# Substitutions in a minibinder against a Proteus mirabilis type III secretion system protein

The target was a type III secretion system protein from Proteus mirabilis.

Target sequence: MRLPLKHQALISAIAQRQKKIEKEQLKYKKLITEAEQKKKEQEQLISALKSEVPAYEKAGIYSIHSFHQQRRKQAIVLHSINFYVAQVEEIKDKLNDLEKQSEALKKQRQKAVKKQIK

Starting binder: PSAEEQKQIDIAAFLGMGRIFFNQVAAKKKAGTASKKFIRAVIDMVEAILDFFPDDPEVNELFKRTLELQ

Folding the sequences together gives this model.
């Protein structure tokens, strides 16, 4: 039994939109993975910089200058971590919105299919 | 490396990082999707780089451009 052309066009449009949403979800999941990896690298760098501080305390005037340089590097790295945290949060919000759109489209498709059968 | 050579290595690394973040936020602002949170975050980061290299002309220029995002 052939579907009416108007119903076929509607179901096809829903499917096309679903594929577009799935592609966007994949892109954002990849971006989250990349941002979280970069955040982890910055957290490892901060840990390494902090572990060097006791050695500087032993060395006198040179250690004081080197200590301040390490603290400044840590501040820059901390700001980069905060930026990646904000980036991940924004992407997660976009993924949640896309999931809601996907669920709404699934309901619309189910309703359209049920009308055809009955 | 000498103390001056190490300073130039650090400037290049942190300036490169700052430019990457600036470019991401600037692109979002051009698209109308930059939140105040992102703009503040890149300003804070570039300001921290400027604290490290207060006399570097490229860092100063990046900071001025970053403030213009507000």
């Amino acid at each position: 039994m052939r579907l009416p052309l108007k119903h076929q066009a509607l179901i096809s449009a829903i499917a096309q939109r679903q594929k577009k949403i799935e592609k966007e979800q994949l892109k954002y999941k990849k971006l989250i993975t990349e941002a979280e990896q970069k955040k982890k690298e910055q957290e490892q760098l901060i840990s390494a910089l902090k572990s060097e501080v006791p050695a500087y305390e032993k060395a006198g005037i040179y250690s004081i200058h080197s200590f301040h340089q390490q603290r400044r590097k840590q501040a820059i790295v901390l700001h980069s971590i905060n930026f990646y945290v904000a980036q991940v949060e924004e992407i997660k919000d976009k993924l949640n919105d896309l999931e809601k759109q996907s669920e709404a489209l699934k309901k619309q498709r189910q309703k359209a299919v049920k009308k055809q059968i009955k | 490396p000498s103390a001056e050579e190490q300073k130039q290595i650090d400037i290049a690394a942190f300036l490169g990082m700052g430019r990457i973040f600036f470019n991401q936020v600037a692109a979002k602002k051009k698209a109308g999707t930059a939140s105040k949170k992102f703009i503040r975050a890149v300003i804070d980061m570039v300001e921290a780089i400027l604290d490290f290299f207060p006399d570097d002309p490229e860092v100063n220029e990046l900071f001025k451009r970053t403030l213009e995002l507000q």

All structures and binding changes described here were computed by a predictive model rather than measured.

## Round 1: F14W and A48S

The F14W and A48S variant probably bound less strongly than the starting design, its parent. In the parent, F14 on the binder's first helix lay against target K73 and I76, and A48 on the second helix also touched I76. The variant could not be placed reliably on the target. A bulkier ring or a polar hydroxyl may have suited that nonpolar spot poorly. Neither substitution was kept.

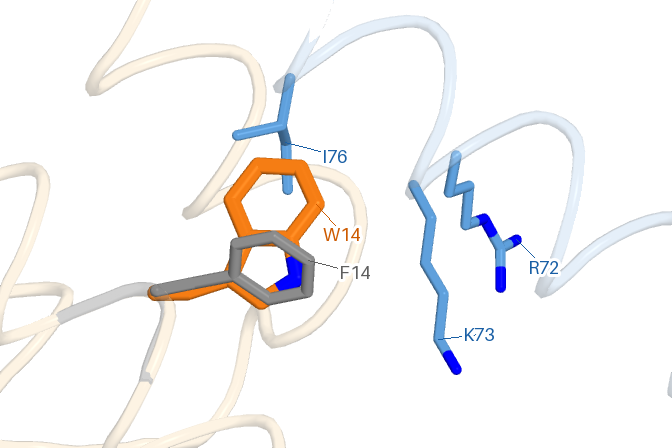
F14W near target R72, K73 and I76, with the variant laid onto the parent's pose, the old side chain gray, the new one orange and target residues blue. These views use one predicted model apiece and draw its polar contacts as dashes; the discussion ignores those that don't recur across predictions.

## Round 2: F21A and V42L

Against the parent, F21A and V42L were predicted to make a better binder. Binder F21 had spanned target S80, F83 and Y84, whereas alanine touched only F83. At position 42, valine had made no consistent contact, but the longer leucine reached F83. Binder M45 also gained F83, and D44 met target H79. Removing the large ring may have let the second helix settle closer. The pair became the new parent.

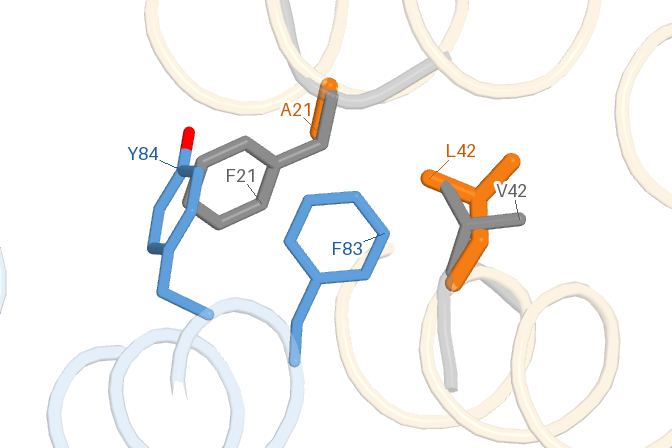
F21A and V42L beside target F83 and Y84, with the old binder laid onto the new pose.

## Round 3: V25L and L42F

V25L and L42F left the binder's modelled hold on the target looser. Both original residues touched target F83. Phenylalanine at 42 preserved that contact, but leucine at 25 lost it, while binder F38 picked up target A86. The space around F83 may have been a poor fit for larger side chains. The parent stayed.

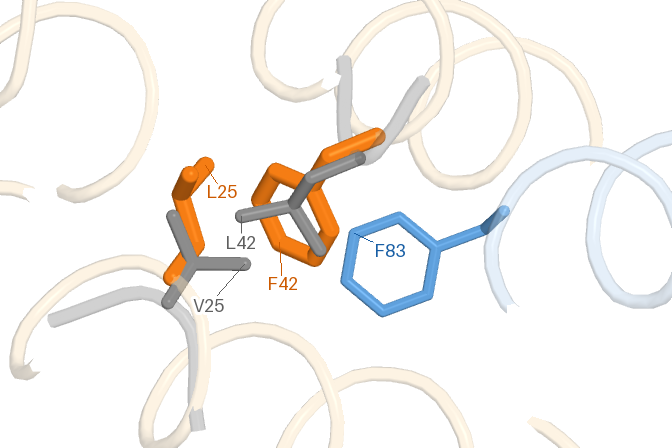
L42F and V25L around target F83.

## Round 4: A48V and F52E

In the prediction, A48V and F52E rendered the binder far less sticky toward the target. Binder F52 had covered target Q69, R72, K73 and I76. Glutamate kept R72 and I76 and formed a salt bridge with the arginine, while valine at 48 touched target H79 as well as I76.

Farther along, binder F38 and L42 both lost target F83, and K37 lost its salt bridge to target E89. The local gains may have come at the price of a shifted helix. Both substitutions were dropped.

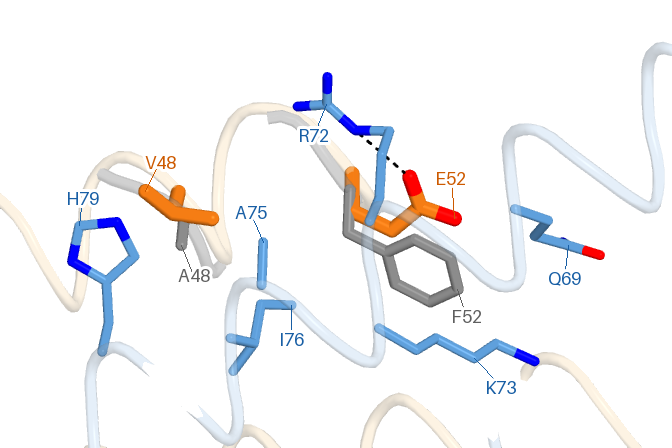
F52E and A48V with target Q69, R72, K73, A75, I76 and H79.

## Round 5: F14L and D44T

The F14L and D44T variant probably bound far less strongly, and the parent was retained. Binder F14 had rested on target K73 and I76, and D44 on target H79. No dependable arrangement emerged for the variant, so its contacts were unknown. Leucine may have been a poor substitute for the flat ring, though D44T could also have contributed.

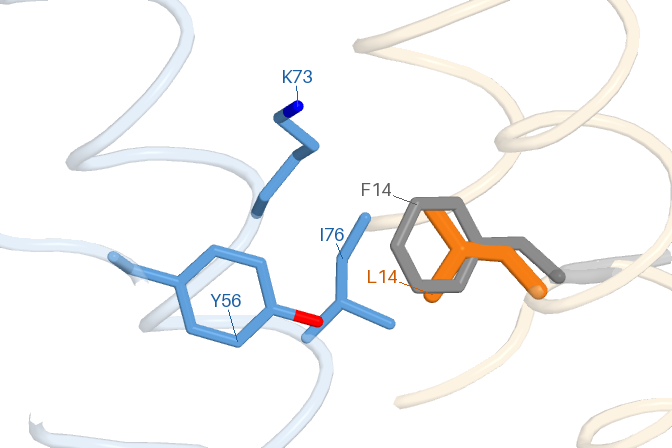
F14L near target Y56, K73 and I76.

## Round 6: A13K and F38Q

A13K and F38Q were predicted to improve on the parent. Binder A13 had no regular partner, whereas lysine reached target E52 and formed a salt bridge. Binder F38 had leaned on target F83, Q87 and E90. Glutamine gave up F83 but hydrogen-bonded to Q87 and E90, and binder K28 also gained a hydrogen bond to Q87.

Both new side chains matched polar target groups with complementary chemistry, so either could have explained the gain. They were carried forward together.

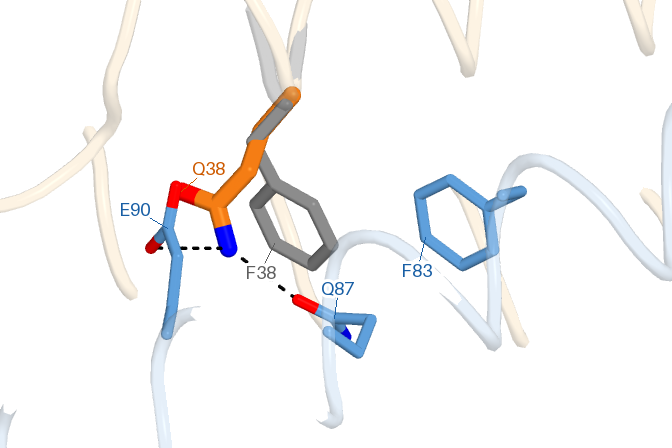
F38Q with target F83, Q87 and E90.

## Round 7: A21S and L42R

A21S and L42R left the computed hold much looser. Binder A21 and L42 had both offered nonpolar surface to target F83, and the variant had no trustworthy placement. A hydroxyl and a charged group are costly to shield from water, which may have made them unsuitable beside that ring. The parent was unchanged.

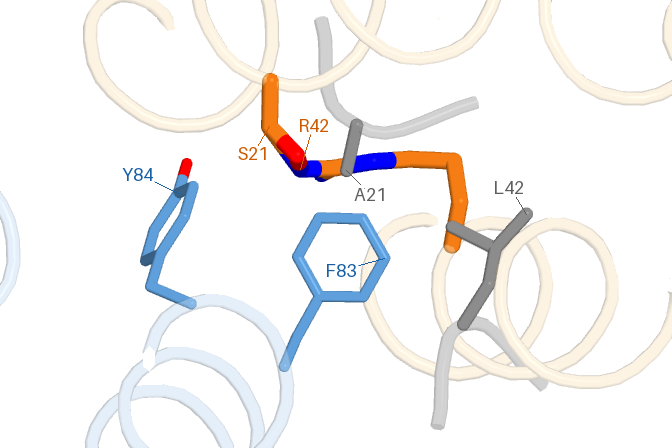
A21S and L42R beside target F83 and Y84.

## Round 8: S35T and F52M

S35T and F52M rendered the binder about as sticky as its parent in the model. S35, in the binder's loop, had hydrogen-bonded to target E90, which threonine only grazed. Methionine at 52 retained target R72, K73 and I76 but lost Q69. Apparently neither the loop's hydrogen bond nor an aromatic ring at 52 was essential. The pair was not adopted.

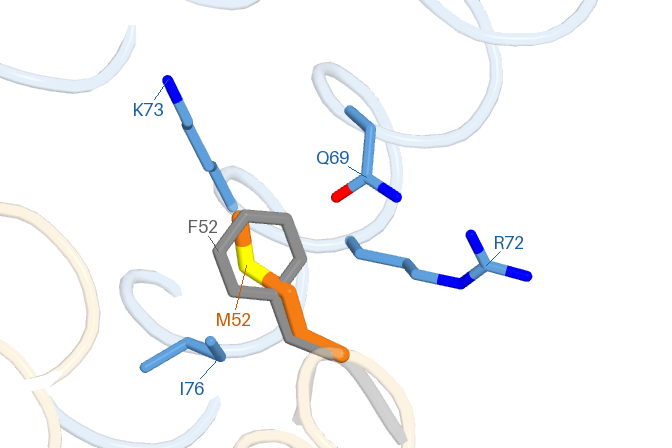
F52M against target Q69, R72, K73 and I76.

## Round 9: A21F and A41L

The A21F and A41L variant probably bound much less strongly. Each alanine had touched target F83. The restored F21 added target S80 and Y84, and L41 added N82. However, binder L42 lost F83, and K28 and Q38 lost their hydrogen bonds to target Q87.

The extra bulk may have propped the surfaces apart, consistent with round 2. A side chain can touch more of the target while its neighbours touch less. The parent stayed.

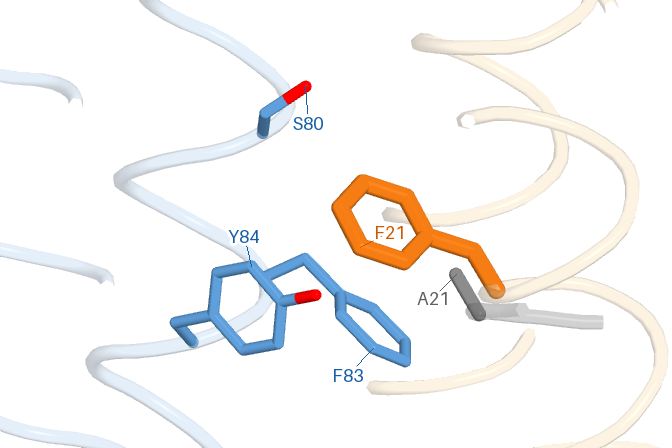
A21F with target S80, F83 and Y84.

## Round 10: L42P and A48I

Against the parent, L42P and A48I were predicted to make a far poorer binder. Binder L42 had contacted target F83, and A48 had sat against A75 and I76. The variant's position on the target was uncertain. Proline lacks the backbone hydrogen that helical bonding needs and may have disrupted the second helix, while isoleucine may have crowded the alanine's site. Neither was kept.

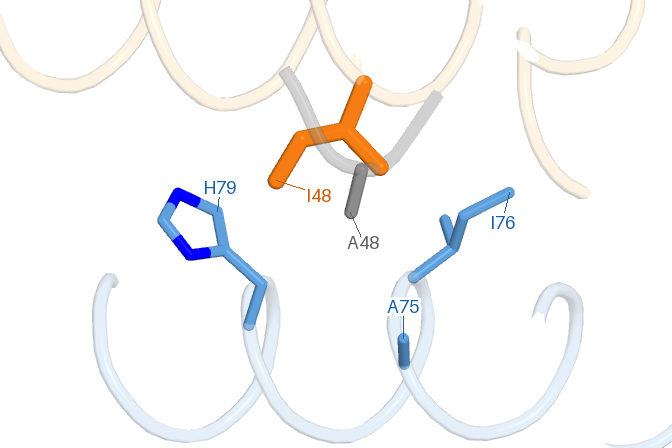
A48I near target A75, I76 and H79.

## Round 11: A48G and F52M

A48G and F52M loosened the predicted hold. Glycine at 48 lost target A75 and only brushed I76, while methionine at 52 kept target Q69, K73 and I76 but not R72. Binder L42 also lost target F83, although the first helix made new contacts with target Q42, L49 and Y56.

Since F52M had been tolerated in round 8, glycine was the likelier cause, as it removes a packing methyl group and favors helices less. The parent remained.

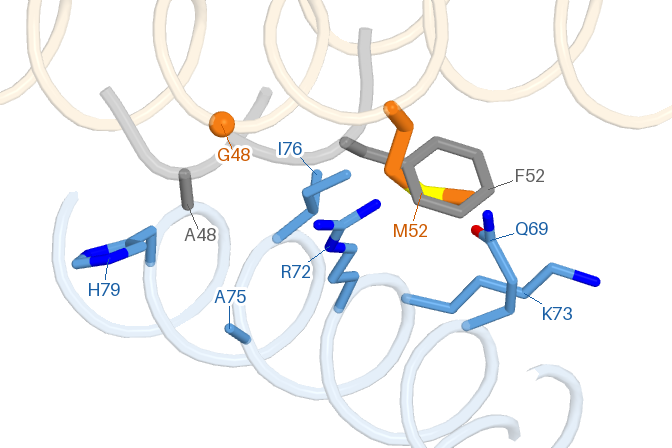
F52M and A48G with target Q69, R72, K73, A75, I76 and H79.

## Round 12: F14L and A41G

F14L and A41G rendered the modelled binder much less sticky, and both were discarded. Binder F14 had covered target K73 and I76, and A41 had touched F83. There was no reliable complex to inspect. Another large drop involving F14L suggested that the ring mattered, though glycine could also have weakened the second helix.

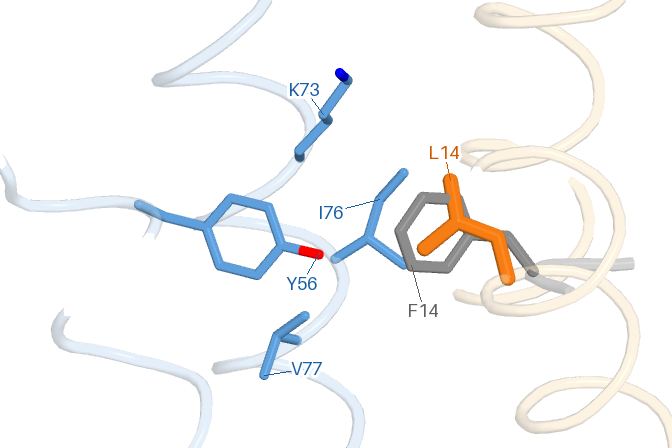
F14L beside target Y56, K73, I76 and V77.

## Round 13: F14H and V25K

The F14H and V25K variant probably bound far less strongly. It could not be positioned with any certainty. Histidine put a smaller, more polar ring where binder F14 had met target K73 and I76, and lysine put a charge where V25 had met target F83. Either could have spoiled a nonpolar contact. The parent was retained.

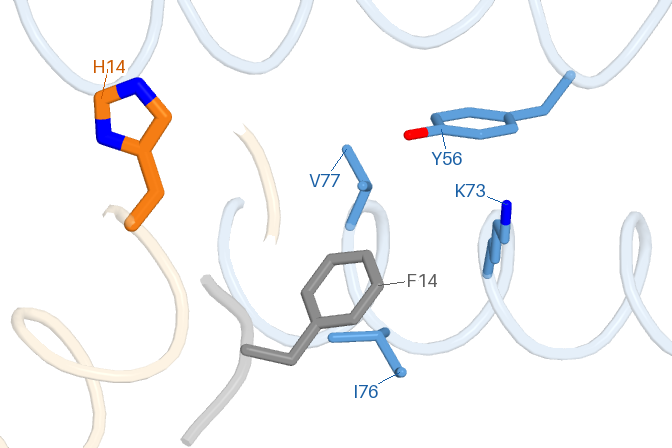
F14H near target Y56, K73, I76 and V77, with the variant laid onto the parent's pose.

## Round 14: K28G and F52A

K28G and F52A were predicted to yield a better binder than the parent. Glycine at 28 gave up the hydrogen bond to target Q87. Alanine at 52 lost target K73 and I76, stayed against R72 and made a backbone hydrogen bond with Q69. Binder Q38 lost its hydrogen bond to target E90.

These changes, mostly losses, did not readily explain the gain, although a small residue at 52 may have allowed a closer backbone approach. The variant became the parent.

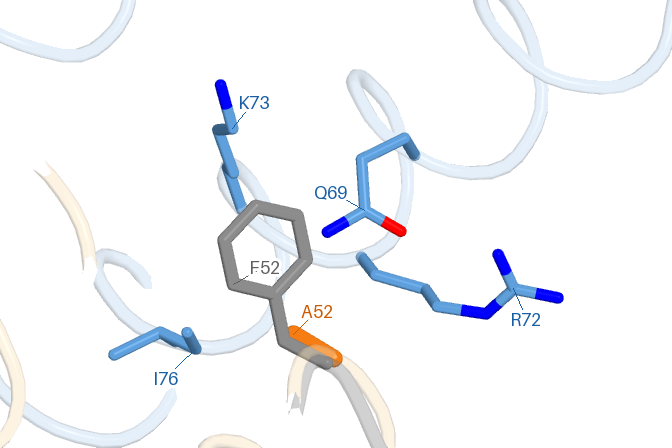
F52A with target Q69, R72, K73 and I76.

## Round 15: A41L and M45F

A41L and M45F left the expected hold about as it was. Leucine at 41 touched target F83, as alanine had. At 45, phenylalanine kept target H79 and S80 but exchanged F83 for I76. Binder F14 gained target V77, while Q38 lost its hydrogen bond to target Q87 and D44 lost H79.

Gains and losses may have balanced, and the tolerance of A41L here pointed toward A21F as the main problem in round 9. The parent stayed.

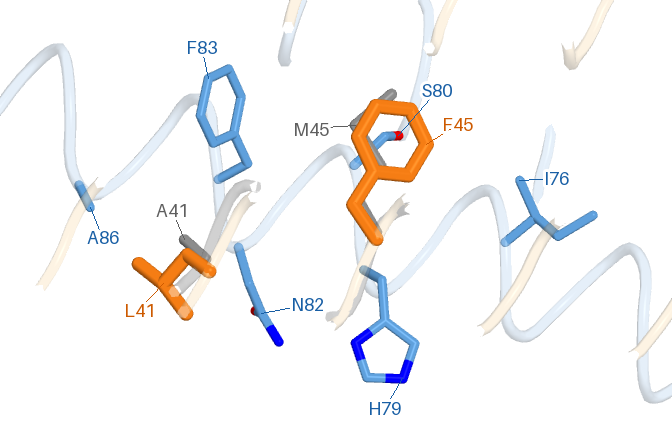
M45F and A41L with target I76, H79, S80, N82, F83 and A86.

## Round 16: L42V and I49H

L42V and I49H rendered the binder less sticky in the prediction. Position 42 still touched target F83 and position 49 still touched I76, though binder D44 lost target H79. The shorter valine may have fitted less snugly, or histidine may have been too polar a partner for I76. Neither was carried forward.

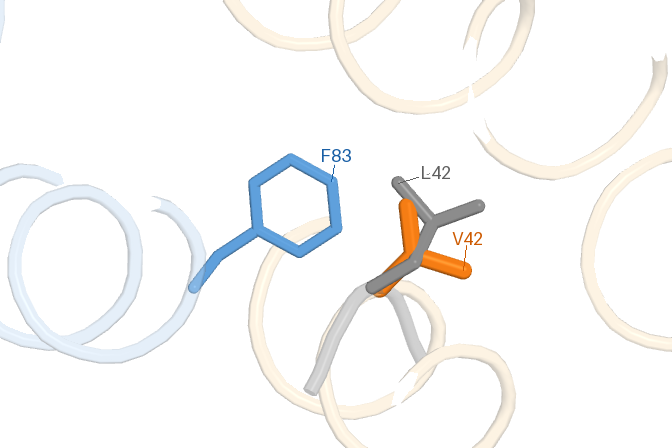
L42V beside target F83.

## Round 17: M45F and E47K

The M45F and E47K variant probably bound about as strongly as the parent. Phenylalanine at 45 again traded target F83 for I76 while keeping H79 and S80, and binder D44 again lost H79. Position 47 had no lasting target contact with either charge, which may explain why the reversal was tolerated. The parent was kept.

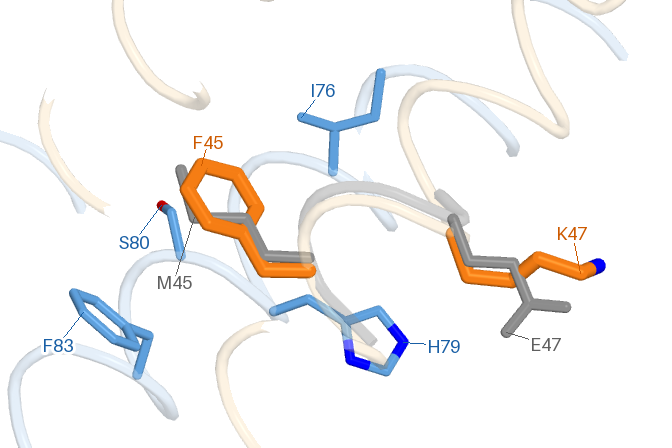
M45F and E47K with target I76, H79, S80 and F83.

## The resulting design

The best design came from round 14 and carried A13K, F21A, K28G, F38Q, V42L and F52A. It was predicted to bind far better than the start, with a confidently modelled interface.

Final binder: PSAEEQKQIDIAKFLGMGRIAFNQVAAGKKAGTASKKQIRALIDMVEAILDAFPDDPEVNELFKRTLELQ

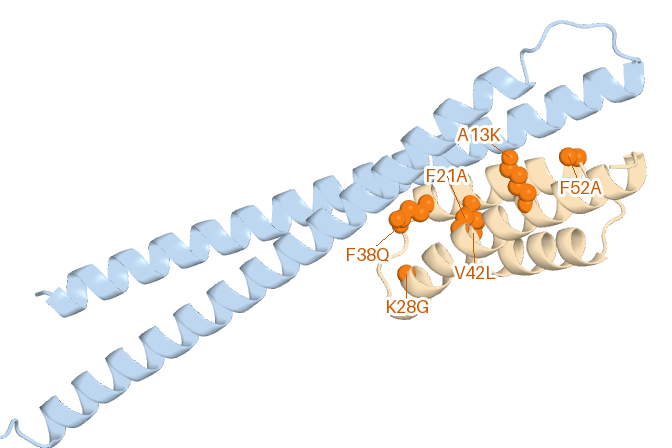
The whole final complex, with the target pale blue, the binder pale orange and side chains that differ from the start as orange spheres.

## What this target wants from a binder

The predictions favored a close nonpolar fit around target F83 and I76. Because substitutions came in pairs, preferences at single positions remain inferences.

Around F83, the favored binder had a small alanine at 21, valine at 25 and leucine at 42. Position 41 accepted alanine or leucine, and position 45, lying over target H79 and S80, accepted methionine or phenylalanine. Around I76, the predictions favored binder F14, A48 and I49, and every variant that altered one of them fared worse. Binder position 52 needed no large side chain.

At the edges, the favored design used polar partners: binder D10 and K13 formed salt bridges with target K73 and E52, and binder S35 and Q38 hydrogen-bonded to target E90 and Q87.

The predictions argued against charged or polar groups in the two nonpolar patches, a large ring at binder position 21, branched side chains at 48, and glycine or proline on the second helix's binding face. Extra contacts at one residue were a poor guide when they came with lost packing around target F83.